Interviewer: What is the target?

Designer: It is the adaptin-like N-terminal domain of a eukaryotic clathrin/coatomer adaptor protein, paired here with a 79-residue minibinder. Every structure and change in binding we discuss comes from computation, not measurement.

Interviewer: The target sequence is: MHQVLLEFKEYEKEVDLDFVRKAVRAIGHCAIKLERAAERCISVLLKLIKIKVNYVIQEAIIVIKDIFRRYPNIYESIIATLCESLDTLDEPEAKASIVWIIGECAERIDNADELLESLLETFPEEPAQVQLQLLTATVKLFLKKPTEGPQQMIQVIDTNFWRFLHQVETYSF

The starting binder is: MKLSKEQIETLKRFFRENGDTIQRLGNRMLSGEMTDSDIEEIKSLKKKLSKLVPSMSPSHVNIFFLAMMYIALAEAEED

Where do they meet?

Designer: On a largely helical, hydrophobic surface that includes the target's Leu135, Val139, Phe142, Leu143 and Phe161, with polar groups such as Arg69 and Asp158 alongside. The binder lays its third helix across this site, and its first helix reaches the area around Leu143.

Interviewer: With phenylalanine in place of the binder's Leu30, would predicted binding suffer?

Designer: No, it would improve greatly. Leu30, in the first helix, has no steady contact, whereas phenylalanine packs against the target's Phe173, probably because its ring reaches farther. Elsewhere, the binder's Ala67 and Tyr70 gain the target's Thr136, while Ile8 loses Leu143 and Tyr70 loses Val168. This becomes the best design so far.

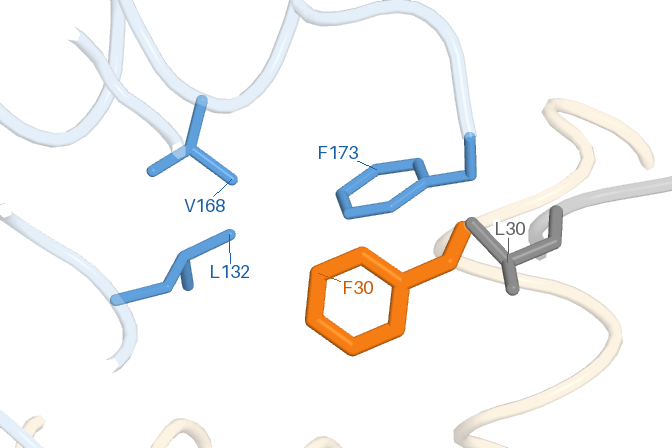
Phenylalanine (orange) in place of Leu30 (gray), with the old binder laid onto the new pose and the target's Leu132, Val168 and Phe173 in blue. Each close-up shows one of several predicted models, with close polar atoms joined by dashes; only those that persist from model to model count as bonds in the text.

Interviewer: What does histidine in place of the binder's Asn62 do to predicted affinity?

Designer: It lowers it sharply. Asn62, in the third helix, only grazes the target's Phe161, yet the variant cannot be placed reliably on the target. So light a contact doesn't explain the loss.

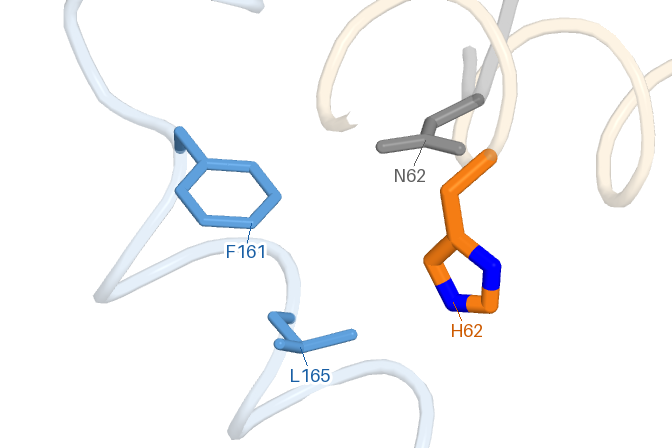
Histidine in place of Asn62, with the target's Phe161 and Leu165.

Interviewer: Does tyrosine in place of the binder's Lys12 gain or lose predicted affinity against the best design so far?

Designer: It loses a great deal. From the first helix, Lys12 packs against the target's Leu143 and hydrogen-bonds to its backbone. Tyrosine leaves the binding geometry uncertain, perhaps because a stiff ring cannot copy a flexible chain with a polar tip.

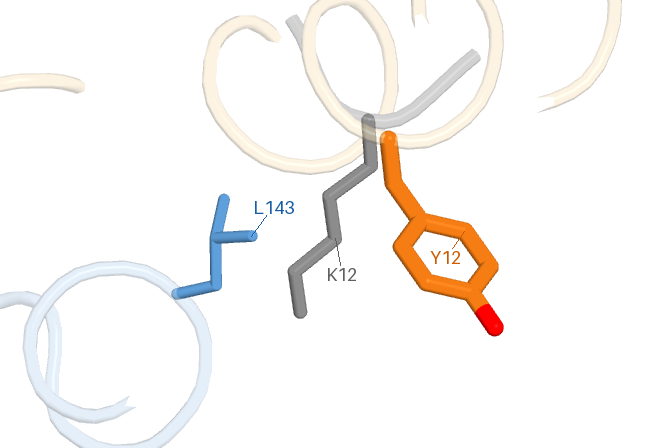
Tyrosine in place of Lys12, with the target's Leu143.

Interviewer: Does glutamine in place of the binder's His60 leave predicted affinity intact?

Designer: No, it drops steeply. His60, in the third helix, rests against the target's Asp158, and with glutamine no dependable complex emerges. Both side chains are polar, so histidine's flat ring may be what matters.

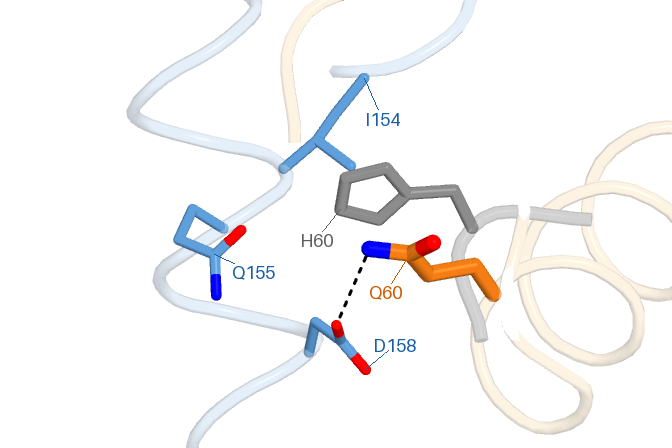
Glutamine in place of His60, with the target's Ile154, Gln155 and Asp158.

Interviewer: Suppose leucine stands in place of the binder's Ile63. Is that predicted to be a poorer binder?

Designer: Yes, far poorer. Both residues pack from the third helix against the target's Leu135, Ile157, Asp158 and Phe161, and the binder's Lys2 even gains a salt bridge to the target's Glu148. The contacts don't account for this, though isoleucine's particular shape may fit better.

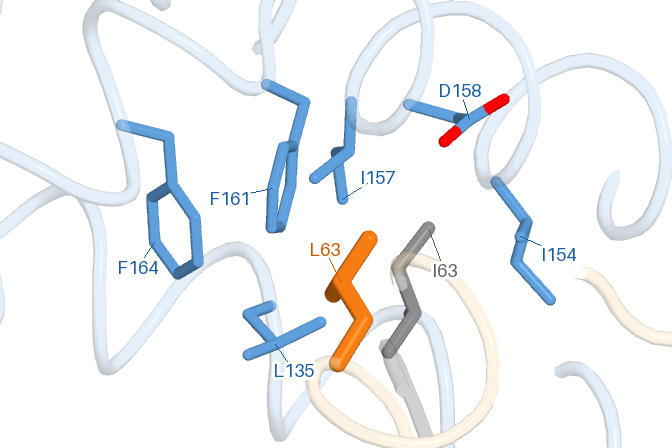
Leucine in place of Ile63, with the target's Leu135, Ile154, Ile157, Asp158, Phe161 and Phe164.

Interviewer: Would histidine in place of the binder's Ser59 hurt predicted binding?

Designer: Yes, it would. Ser59, in the third helix, hydrogen-bonds to the target's Asp158. Histidine instead packs against and hydrogen-bonds to the target's Trp162. That apparently doesn't compensate for losing a small hydroxyl paired with a carboxylate.

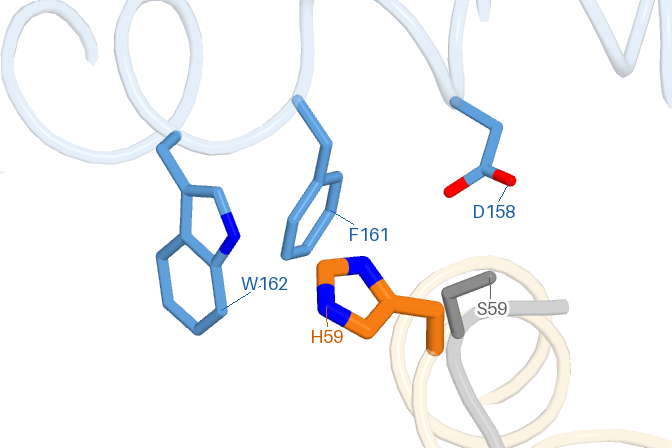
Histidine in place of Ser59, with the target's Asp158, Phe161 and Trp162.

Interviewer: How does valine in place of the binder's Ile63 affect computed affinity?

Designer: It lowers it. Valine keeps the contact with the target's Asp158 but loses Leu135, Ile157 and Phe161. It branches like isoleucine but is a carbon shorter, which likely leaves this hydrophobic pocket underfilled.

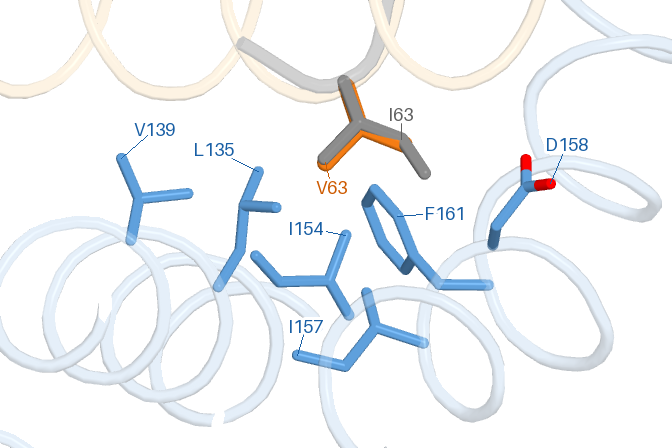
Valine in place of Ile63, with the target's Leu135, Val139, Ile154, Ile157, Asp158 and Phe161.

Interviewer: Explain whether aspartate in place of the binder's Leu66 gains or loses predicted affinity.

Designer: It loses heavily. Leu66, in the third helix, packs against the target's Leu135 and Phe164, and the variant has no trustworthy placement. Shedding water from a charge to press it against nonpolar side chains is probably too costly.

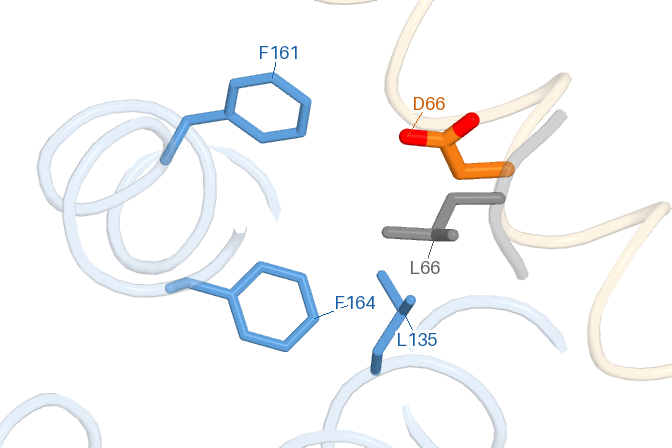
Aspartate in place of Leu66, laid onto the earlier design's pose, with the target's Leu135, Phe161 and Phe164.

Interviewer: Is predicted affinity preserved with methionine in place of the binder's Phe64?

Designer: No, it falls a long way. Phe64 extends from the third helix to the target's Val139, Phe142 and Ile154. With methionine, how the proteins meet becomes unclear. It is hydrophobic too, but a flexible chain may be no substitute for a broad ring.

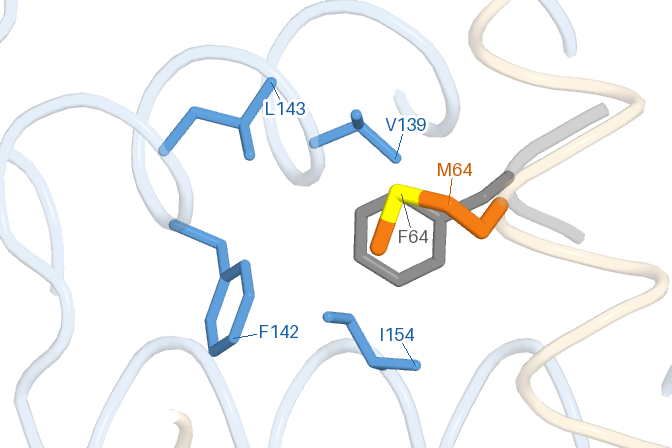
Methionine in place of Phe64, laid onto the earlier design's pose, with the target's Val139, Phe142, Leu143 and Ile154.

Interviewer: Suppose we have tyrosine in place of the binder's Phe64. Would you expect a poorer binder?

Designer: Yes, a much poorer one, again without a credible bound arrangement. The ring remains, but the added hydroxyl may find neither room nor a partner among phenylalanine's nonpolar neighbors.

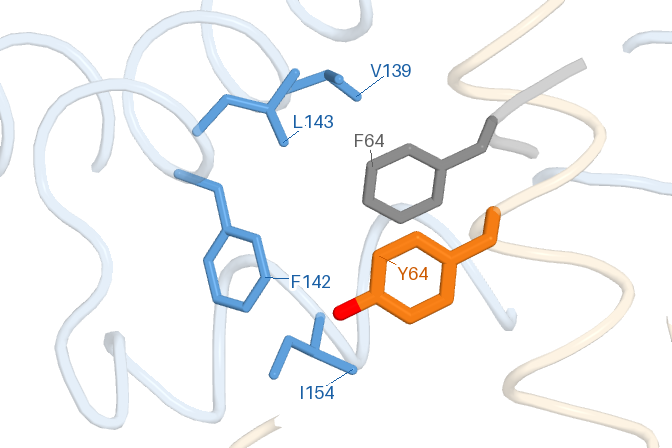
Tyrosine in place of Phe64, with the target's Val139, Phe142, Leu143 and Ile154.

Interviewer: With isoleucine in place of the binder's Phe30, would modelled binding suffer?

Designer: Yes, it would. Isoleucine only brushes the target's Phe173, where phenylalanine packs against it, and the binder's Ala67 and Tyr70 lose the target's Thr136. Like the original leucine, it seems to lack the ring's reach.

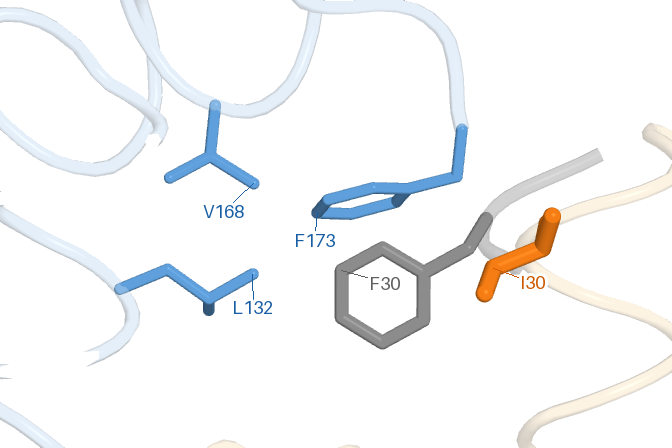
Isoleucine in place of Phe30, with the target's Leu132, Val168 and Phe173.

Interviewer: What does glutamate in place of the binder's Ala74 do to predicted affinity?

Designer: It raises it. In the best design so far, Ala74 of the third helix hardly reaches the target's Arg69. Glutamate makes a backbone hydrogen bond with Arg69 and also hydrogen-bonds to the target's Gln133, so a longer polar residue seems to suit this edge. Glu74 is carried forward with Phe30.

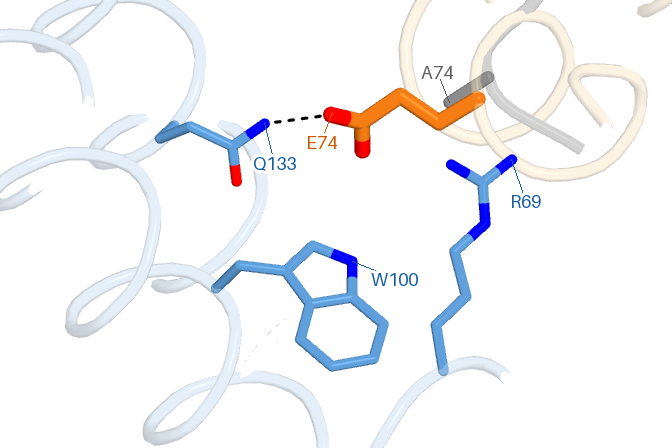
Glutamate in place of Ala74, with the target's Arg69, Trp100 and Gln133.

Interviewer: Against that design, does glutamate in place of the binder's Phe64 gain or lose predicted affinity?

Designer: It loses a lot. Phe64 now packs against the target's Leu143 as well as Val139, Phe142 and Ile154, while the variant finds no convincing position. Glutamate removes the ring and would presumably bury an unpaired charge.

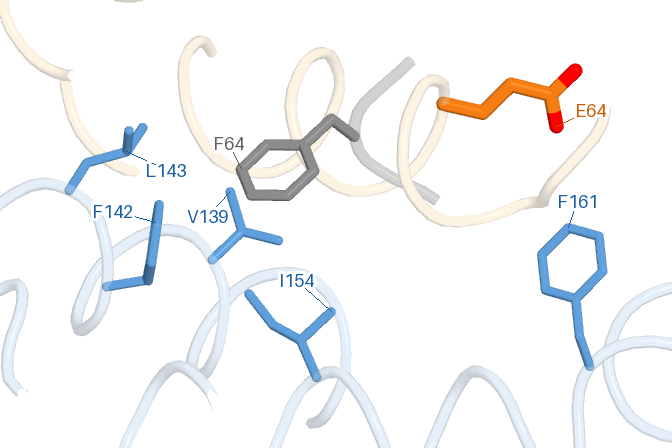
Glutamate in place of Phe64, laid onto the earlier design's pose, with the target's Val139, Phe142, Leu143, Ile154 and Phe161.

Interviewer: Does tyrosine in place of the binder's Met1 leave computed affinity intact?

Designer: No, it drops. Met1, in the loop that starts the chain, lightly touches the target's Phe142, Gln151 and Ile154. Tyrosine keeps only a glancing contact with Gln151. Losing the hydrophobic neighbors may matter, but such faint contacts are thin evidence.

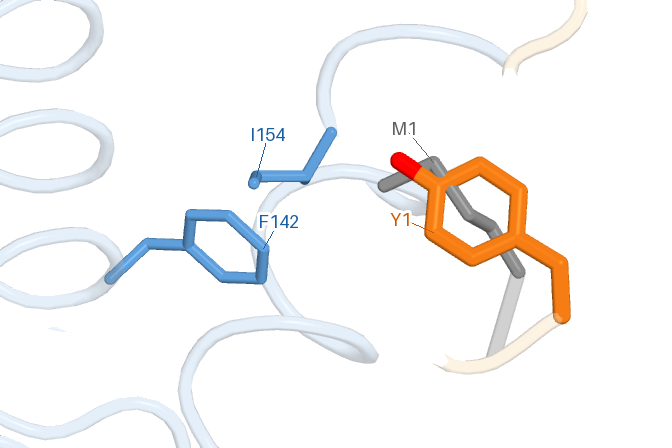
Tyrosine in place of Met1, with the target's Phe142 and Ile154.

Interviewer: Suppose tyrosine stands in place of the binder's Ile63. Is binding predicted to be poorer?

Designer: Yes, much poorer. Tyrosine keeps the target's Ile154, Ile157 and Asp158, trades Phe161 for Leu135 and Val139, and hydrogen-bonds to Thr138. Meanwhile, the binder's Phe30 and Tyr70 both lose the target's Phe173. The bulky ring may shift the binder, gaining local contacts at the expense of distant ones.

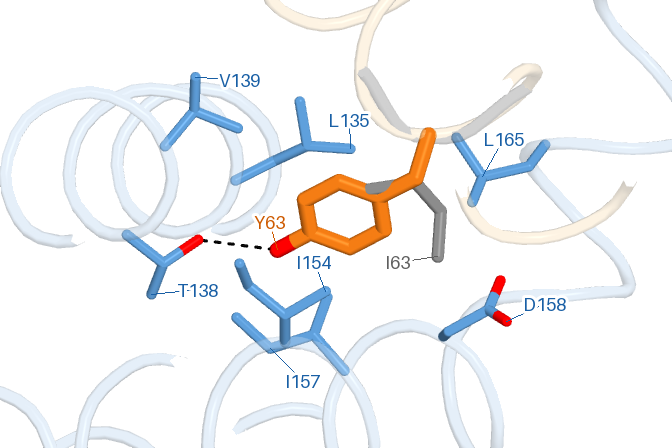
Tyrosine in place of Ile63, with the target's Leu135, Thr138, Val139, Ile154, Ile157, Asp158 and Leu165.

Interviewer: Would methionine in place of the binder's Asn62 harm predicted binding?

Designer: No, it would hold about steady. Asn62 now packs against the target's Phe161, and methionine does likewise, though the binder's Ile63 loses the target's Ile154. A flexible chain may adapt here where histidine's ring cannot. With no clear gain, Asn62 stays.

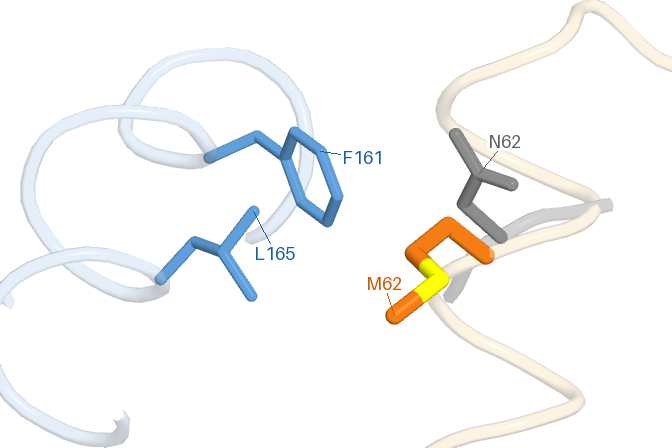
Methionine in place of Asn62, with the target's Phe161 and Leu165.

Interviewer: What happens to predicted affinity with leucine in place of the binder's Phe64?

Designer: It falls sharply. Leucine keeps the target's Val139 but loses Phe142, Leu143 and Ile154. The binder's Ile63, Ala67 and Tyr70 also lose the target's Ile154, Thr136 and Phe173, respectively. A new salt bridge from the binder's Glu74 to the target's Lys140 doesn't make up for it. Leucine is probably too small to span this pocket.

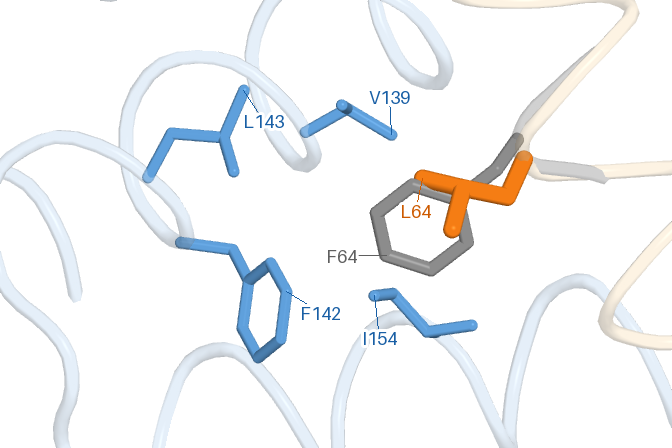
Leucine in place of Phe64, with the target's Val139, Phe142, Leu143 and Ile154.

Interviewer: Which design comes out best overall?

Designer: The one with phenylalanine in place of Leu30 and glutamate in place of Ala74. It is predicted to bind far better than the starting design, with a confidently modelled interface.

Its sequence is: MKLSKEQIETLKRFFRENGDTIQRLGNRMFSGEMTDSDIEEIKSLKKKLSKLVPSMSPSHVNIFFLAMMYIALEEAEED

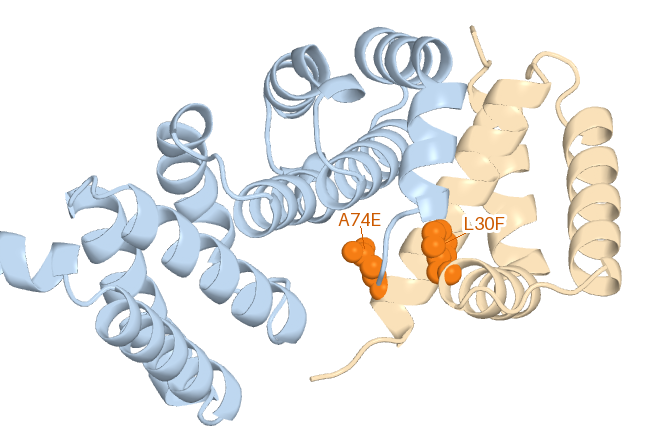
The whole final complex, with the target pale blue, the binder pale orange, and Phe30 and Glu74 as orange spheres.

Interviewer: So what does this target want from a binder?

Designer: The predictions favor a closely fitted hydrophobic core on the binder's third helix: Phe64 against the target's Val139, Phe142, Leu143 and Ile154, Ile63 against Ile157 and Phe161, and Leu66 against Leu135 and Phe164. From the first helix, they favor the ring of Phe30 reaching the target's Leu132, Val168 and Phe173.

Around that core, they favor specific polar partners: the binder's Ser59 and His60 at the target's Asp158, Lys12 at the backbone of Leu143, and Glu74 at Arg69 and Gln133. Binder position 62 accepts asparagine or methionine but not histidine, and position 1 prefers methionine to tyrosine.

They argue against negative charge in the core, and against smaller, bulkier or differently shaped residues at binder positions 63 and 64. Even a conservative substitution there is predicted to cost affinity, and a new hydrogen bond or salt bridge doesn't repay the loss.